Mutating a minibinder against a Streptosporangiaceae ATP/GTP-binding protein

The target is an ATP/GTP-binding protein from Streptosporangiaceae, possibly a single domain of it. The binder is a minibinder of 64 residues.

Target sequence: MLLQQALGQVKPPAPRIATAPPRGKDGLVGLPHFFWAQRGQWRTINKRATSGPVWAEVTATPTTMVIRPGAGQATLTCKGPGTPYDPSVADQRDTCTYLFTRSSAGLPGAHYKVTVSVVWTAAWTGSDGAGGPLAPMTTSTTFPLRIAEGQALIQRSS

Starting binder sequence: GEPVDLPISLLQAIQEQSERLPDLPWGFTHRDGDIEYRVRKLSDTEQLITPSEGEPILFIIRNN

The predicted pose of the binder on its target:
């Protein structure tokens, strides 16, 4: 079937995720942790299978990014790829930010095993004008993040 | 000492400076509104913050 051929060619990549603070540096409880997908991957994939005048085309579009730190932390769903952190911009738009509520110190390896998923909305069209939605596709990556705890204390007569 | 909340902008500035110069004694100033904060690294986990108004603040990072 041409539809199944086209669908089998659609291979959304595992997401490449950047963070601020960057991976390898500690985040802080209560301080926004920024996540964003590499822009080159956040684009529609189209694949078409053809037999003479007949064809079927599958389109997959990335629509949401899901942040799952695990270990009792809530799951965050972002409607887009996030925005690269830019400290020179006071009010960035469309950021994907996570607020951790506990440090990772008590976890195995002293880090969260964070899974970030991208959900792709899929649909098809045919040469005869037919078409419709397809089951969504999901790709994921997992990486460690260390989250520290900060405390500010007033110093008396120092 | 008594706990105090620091502005988010100051916490972000401290974190950015720590990422740039992790192994050197660093200091910088940061303004949030009408208050200027002088920050000086005391150790890997402690920073002394001297606001233009009010008492000095010890900021401690616990990451085990």
């Amino acid at each position: 079937m041409l539809l199944q051929q086209a669908l089998g060619q659609v291979k959304p990549p595992a997401p490449r995720i950047a963070t601020a603070p960057p991976r390898g540096k500690d985040g802080l409880v209560g301080l926004p942790h920024f996540f964003w997908a590499q822009r080159g991957q956040w684009r529609t994939i189209n694949k078409r299978a053809t037999s003479g005048p007949v064809w079927a085309e599958v389109t997959a579009t990335p629509t949401t990014m899901v942040i799952r730190p695990g270990a009792g932390q809530a799951t965050l769903t972002c409607k887009g790829p996030g925005t690269p952190y830019d400290p020179s911009v006071a009010d960035q738009r469309d950021t994907c930010t996570y607020l951790f509520t506990r440090s990772s110190a008590g976890l195995p390896g002293a880090h969260y095993k964070v899974t970030v998923s991208v959900v792709w909305t899929a649909a098809w069209t045919g040469s005869d004008g037919a078409g419709g939605p397809l089951a969504p596709m999901t790709t994921s990556t997992t990486f460690p993040l260390r989250i520290a705890e900060g405390q500010a204390l007033i110093q008396r007569s120092s | 000492g008594e706990p105090v909340d620091l502005p988010i902008s100051l916490l972000q500035a401290i974190q950015e400076q720590s990422e740039r110069l992790p192994d050197l004694p660093w200091g910088f100033t940061h303004r949030d509104g009408d208050i200027e904060y002088r920050v000086r690294k005391l150790s890997d986990t402690e920073q002394l913050i001297t606001p233009s108004e009010g008492e000095p603040i010890l900021f401690i990072i616990r990451n085990n």

The site on the target has two main parts. One is a strand running from Glu149 to Ile154, followed by the loop residues Gln155 and Arg156. The other is a surface formed largely by loops, including Pro21, Pro22, Lys25, Asp26, Leu28, Leu31, Tyr85 and Pro87. In the starting design, the binder's N-terminal loop and fourth strand both form backbone hydrogen bonds with the target strand, while its first helix lies against the loops.

Each candidate is made from the running best and compared with it, and a mutation is carried forward only if its candidate takes over that place. Every structure, and every gain, loss or lack of change in binding, is estimated by computation rather than measured.

1. L58F, in the binder's fourth strand, is predicted to impair binding. Leu58 forms a backbone hydrogen bond with target Leu153 and rests against target Gln155. Phenylalanine keeps the hydrogen bond but loses the contact with Gln155. Both side chains are hydrophobic, so the likely difficulty is shape: a flat, rigid ring may not settle where the branched leucine does. The starting design remains the running best.

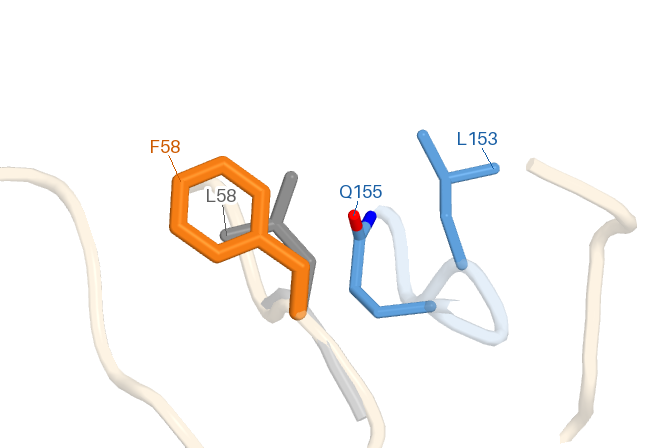
The L58F mutation, with the old side chain in gray, the new one in orange, and target Leu153 and Gln155 in blue. Here and below, any dashes link polar atoms that lie close in one sampled model; some don't hold up in repeat predictions, and the text doesn't count them.

2. G1W, at the binder's N-terminus, is expected to reduce affinity. Gly1 only grazes target Leu153 and Ile154, whereas tryptophan lies against both and reaches Gln155. Binder Glu2 also gains a salt bridge with target Arg156, and binder Ile57 meets Ile154. In exchange, binder Pro3 leaves Leu153, binder Leu58 leaves Gln155, and the backbone hydrogen bond between binder Pro56 and Gln155 is lost. The large ring appears to disturb an arrangement worth more than the contacts it adds, and glycine stays.

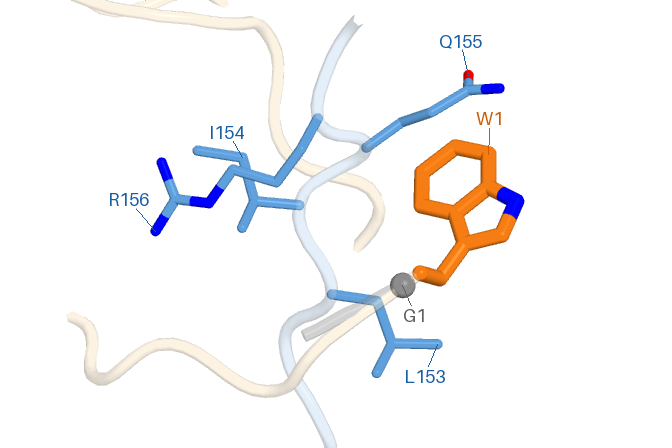
The G1W mutation beside target Leu153, Ile154, Gln155 and Arg156.

3. I35R, in the binder's second strand, leaves predicted affinity about the same. Neither isoleucine nor arginine makes a lasting contact with the target, which probably explains why exchanging a hydrophobic side chain for a charged one matters so little. The mutation is not carried forward.

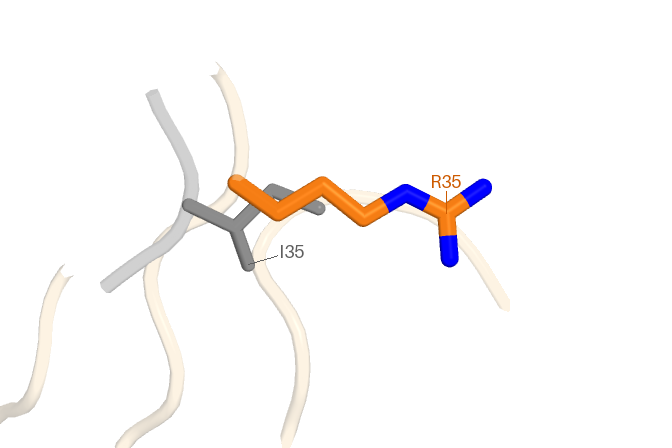
The I35R mutation, with no target residue near enough to be drawn.

4. With E2L, in the binder's N-terminal loop, predicted binding is essentially unchanged. Glutamate and leucine make the same backbone hydrogen bond with target Ile154. Because that bond uses main-chain atoms, it can survive a considerable change in side-chain chemistry. The running best keeps Glu2.

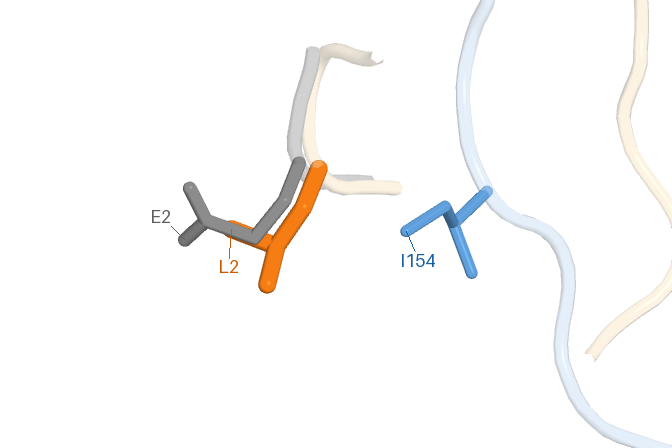
The E2L mutation beside target Ile154.

5. E55K, in the loop before the binder's fourth strand, is expected to have little effect on affinity. Lysine leans on target Ile154 just as glutamate does. Tolerance of a charge reversal suggests that the contact depends on the methylene groups common to both side chains more than on their charged tips. Glu55 is retained.

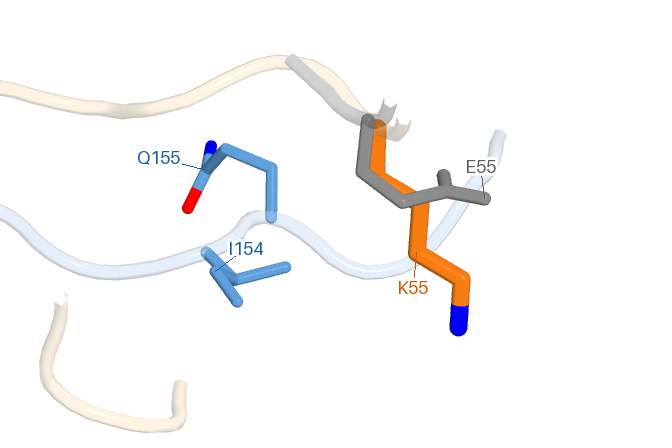
The E55K mutation with target Ile154 and Gln155.

6. The candidate carrying L6W, in the N-terminal loop, is expected to be a far weaker binder. Leu6 sits against target Ala152, a small residue also contacted by binder Val4, Ile57 and Phe59. With tryptophan, the binder cannot be placed reliably on the target, so there are no new contacts to inspect. A reasonable inference is that this hydrophobic cluster has no room for an indole ring. Leucine stays.

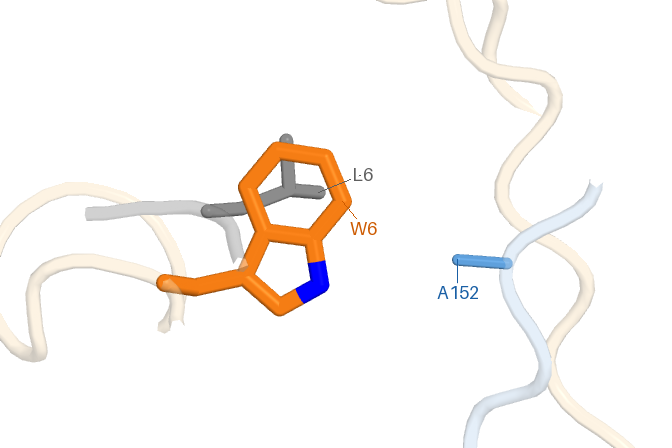
The L6W mutation with target Ala152.

7. E55T returns to the loop before the binder's fourth strand, and predicted affinity is lower. Threonine preserves the contact with target Ile154 and adds one with Gln155, so the contacts alone do not explain the result. Since glutamate and lysine perform alike here, the loop may prefer a long, flexible side chain to a short one branched close to the backbone. The candidate is set aside.

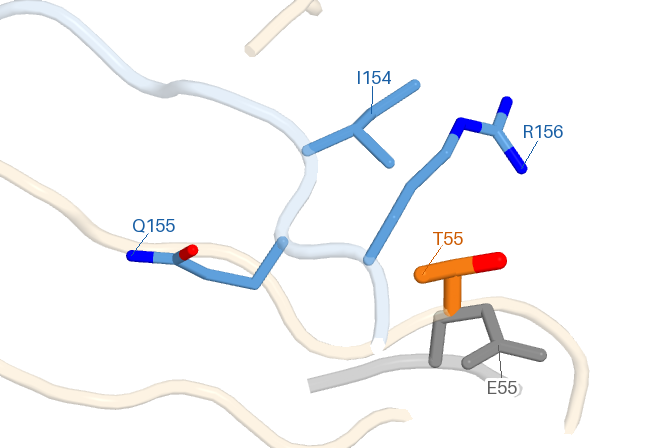
The E55T mutation near target Ile154, Gln155 and Arg156.

8. E19R, in the binder's first helix, is predicted neither to improve nor to impair binding appreciably. Arginine takes over glutamate's contact with target Pro22, while elsewhere binder Asn63 loses touch with target Ala148. The sign of the charge at position 19 seems to matter little when one long side chain replaces another. The running best is unchanged.

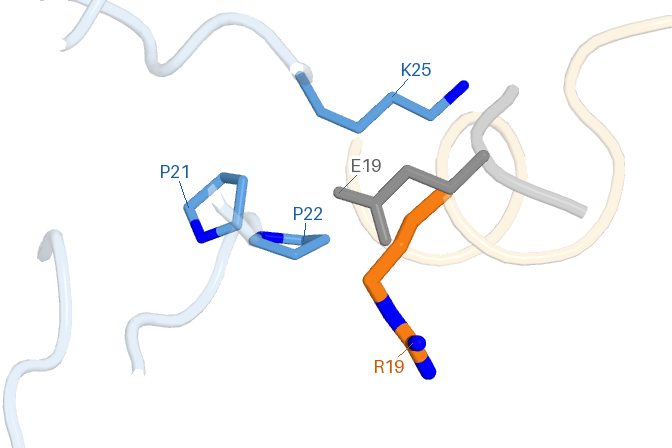
The E19R mutation with target Pro21, Pro22 and Lys25.

9. With Q12D, also in the first helix, predicted binding is weaker. Gln12 lies against target Leu31, but aspartate only brushes Leu31 and Tyr85. A new contact between binder Glu19 and target Lys25 evidently does not compensate. Aspartate is shorter than glutamine by a methylene group and carries a charge, so it probably offers both less reach and a poorer match to the nonpolar leucine. Gln12 is kept.

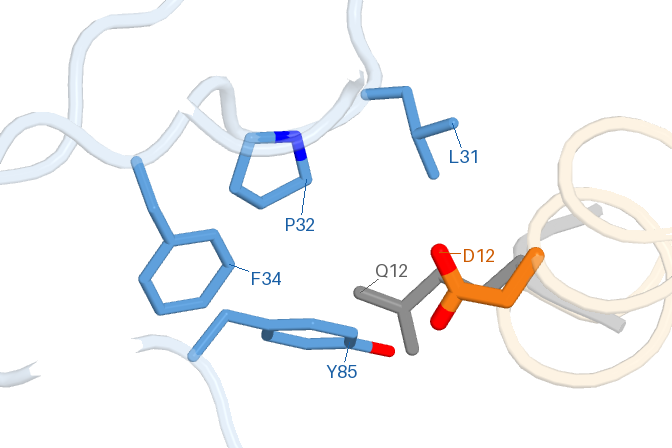
The Q12D mutation near target Leu31, Pro32, Phe34 and Tyr85.

10. E16L, one helical turn further along, gives about the same predicted affinity. Glu16 hydrogen-bonds to target Tyr85 and touches both that residue and Pro87. Leucine gives up the hydrogen bond and Pro87, lying instead against target Pro21 and Tyr85, while binder Glu19 gains a contact with target Lys25. The new nonpolar contact may roughly offset the lost polar one. The starting design is still the running best.

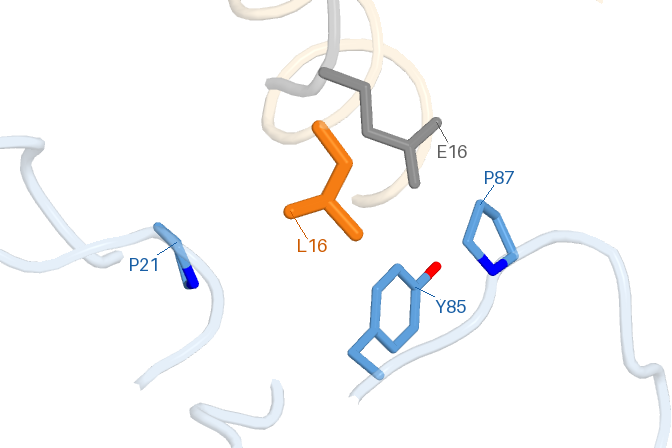
The E16L mutation with target Pro21, Tyr85 and Pro87.

11. E19T, in the same helix, is expected to enhance affinity. Threonine meets target Pro22 as glutamate does, and the only added contact lies elsewhere, between binder Glu2 and target Ile154. The local contacts therefore give no clear explanation. Given that arginine performs like glutamate, a compact, uncharged side chain may suit the proline ring better than a long, charged one. This candidate becomes the running best.

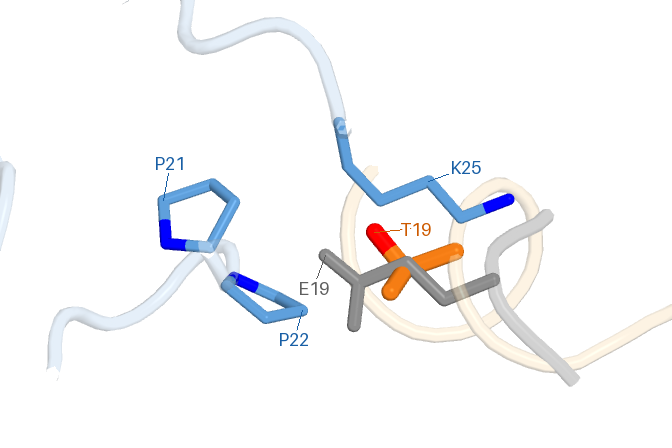
The E19T mutation beside target Pro21, Pro22 and Lys25.

12. Adding G1Y at the N-terminus of the running best is predicted to impair binding. Tyrosine contacts target Leu153 and Gln155, where glycine hardly engages the target, and binder Glu2 and Asn64 pick up target Arg156 and Ala110, respectively. However, Glu2 no longer rests against target Ile154, binder Pro3 leaves Leu153, and binder Pro56 loses its backbone hydrogen bond with Gln155. The resemblance to G1W suggests that an aromatic ring here disrupts pairing at the end of the target strand. The mutation is dropped.

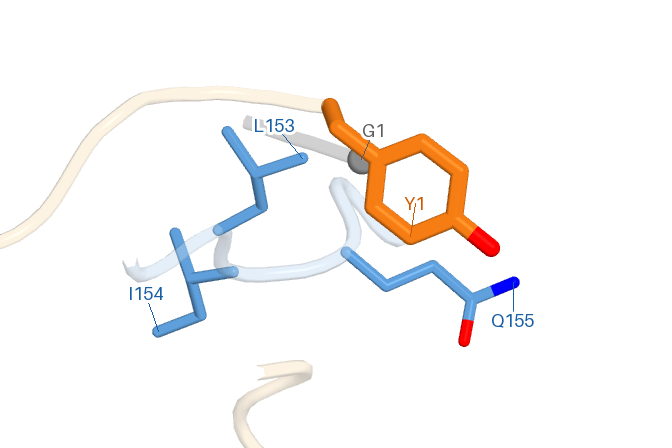
The G1Y mutation with target Leu153, Ile154 and Gln155.

13. E16D shortens an acidic side chain in the first helix, and predicted affinity is higher. In the running best, Glu16 touches and hydrogen-bonds to target Tyr85 but no longer contacts Pro87. Aspartate keeps the interactions with Tyr85 and recovers Pro87. Binder Gln12 also gains a hydrogen bond to Tyr85, and binder Ile61 meets target Leu28, although binder Glu2 loses its packing against target Ile154. The shorter side chain may let the helix settle more snugly around the tyrosine. E16D joins E19T in the running best.

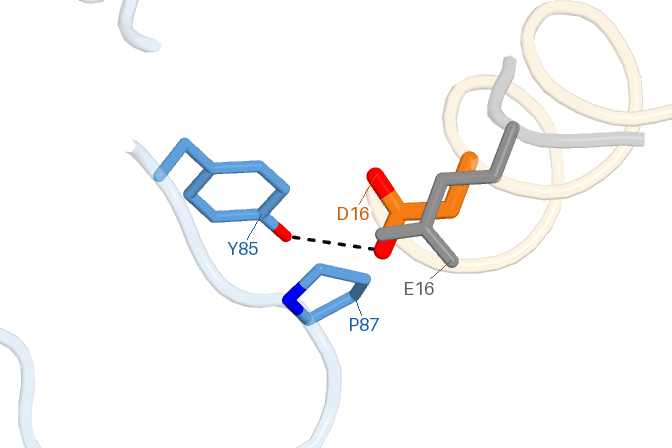
The E16D mutation beside target Tyr85 and Pro87.

14. L11I, in the first helix, is predicted to improve binding. Both isomers contact target Leu31, and the differences appear among their neighbors. Binder Gln12 regains its contact with Leu31, and binder Gln15 its hydrogen bond to the backbone of target Asp26, interactions present at the start that have since lapsed. Binder Ser18 adds a hydrogen bond to target Lys25, while binder Ile8 loses contact with Leu31. Moving the branch point nearer the backbone plausibly adjusts how the whole helix sits. The running best now carries L11I, E16D and E19T.

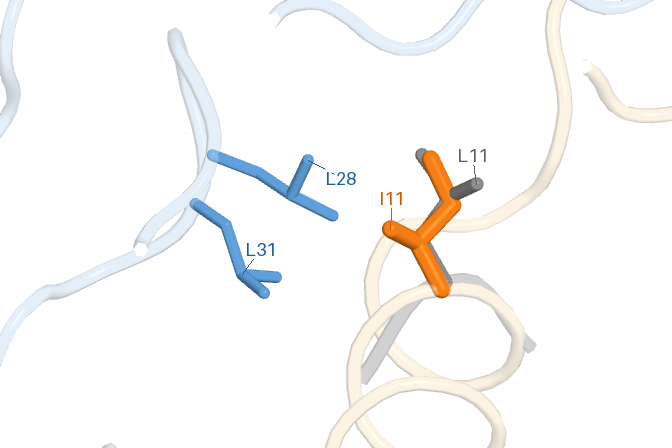
The L11I mutation with target Leu28 and Leu31.

15. L58E, in the fourth strand, yields a candidate that is expected to be a weaker binder. The backbone hydrogen bond with target Leu153 persists, but the contact with target Gln155 disappears, as it does with phenylalanine. That an acid and an aromatic residue share this loss suggests that leucine's particular fit against Gln155 contributes to the interface. Leu58 stays.

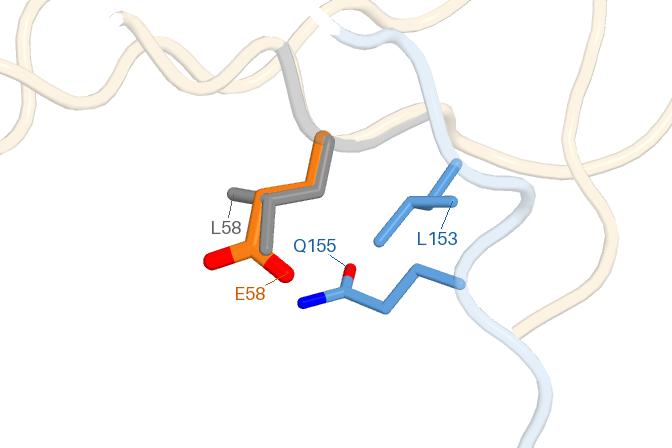
The L58E mutation near target Leu153 and Gln155.

16. G1P, at the N-terminus, makes no appreciable difference to predicted binding. Proline settles against target Leu153, which glycine only skims, and binder Pro3 gives up its own contact with that residue. Unlike tryptophan and tyrosine, proline spares the backbone hydrogen bond between binder Pro56 and target Gln155. All three displace Pro3, so the lost hydrogen bond is the likelier reason for the aromatic penalty. The running best keeps glycine.

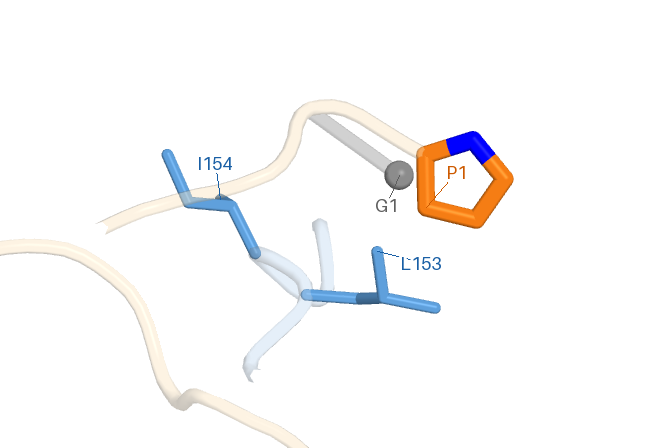
The G1P mutation beside target Leu153 and Ile154.

17. D16Q, in the first helix, is expected to reduce affinity greatly. Glutamine still touches target Tyr85 but loses both the hydrogen bond to it and the contact with Pro87. The hydrogen bonds from binder Gln12 to Tyr85 and from binder Ser18 to target Lys25 also disappear, as does the contact between binder Ile61 and target Leu28. Leucine at position 16 forgoes the Tyr85 hydrogen bond at little cost in the starting design, so this large penalty probably reflects the wider loss of interactions, with no comparable nonpolar gain. Asp16 is retained.

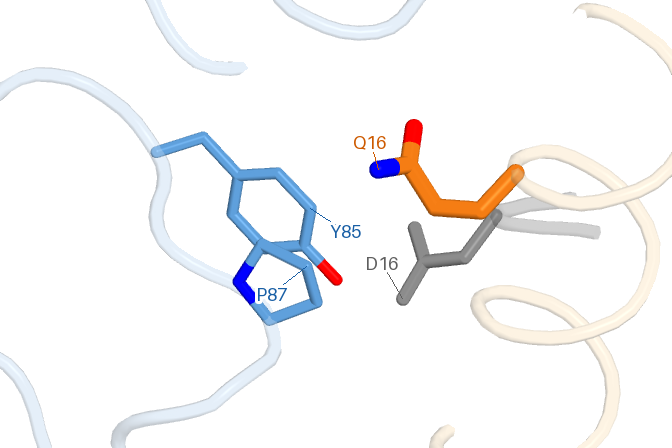
The D16Q mutation with target Tyr85 and Pro87.

The best design overall is candidate 14, which combines L11I, E16D and E19T, all in the first helix. It is expected to be a far stronger binder than the starting design, and its interface is modelled with confidence.

Final binder sequence: GEPVDLPISLIQAIQDQSTRLPDLPWGFTHRDGDIEYRVRKLSDTEQLITPSEGEPILFIIRNN

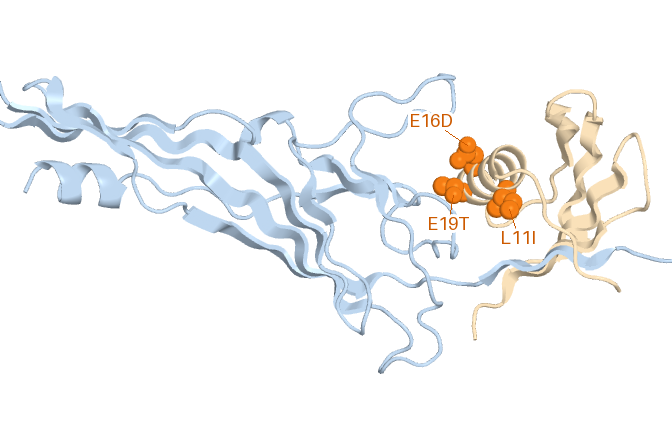
The final complex, with the target in pale blue, the binder in pale orange, and the side chains introduced by L11I, E16D and E19T as orange spheres.

Against this target, the predictions favor a binder that pairs with the strand through its backbone and fits a helix closely to the loops. Binder Glu2, Val4, Pro56, Leu58, Ile60 and Arg62 supply the backbone hydrogen bonds along target residues 149 to 155. Hydrophobic side chains at binder positions 4, 6, 57 and 59 gather around target Ala152, and leucine is the preferred residue of those tried at 6 and 58. Position 55 accepts a long side chain of either charge, and positions 2 and 35 tolerate the changes tried.

On the binder's helix, the predictions favor isoleucine at 11 against target Leu31, glutamine at 12 reaching Leu31 and Tyr85, aspartate at 16 engaging Tyr85 and Pro87, and a compact, neutral threonine at 19 against Pro22. Binder Gln15 and Ser18 add hydrogen bonds to target Asp26 and Lys25. The predictions disfavor aromatic residues at position 1, aspartate at 12, threonine at 55, phenylalanine or glutamate at 58 and, most strongly, tryptophan at 6 and glutamine at 16.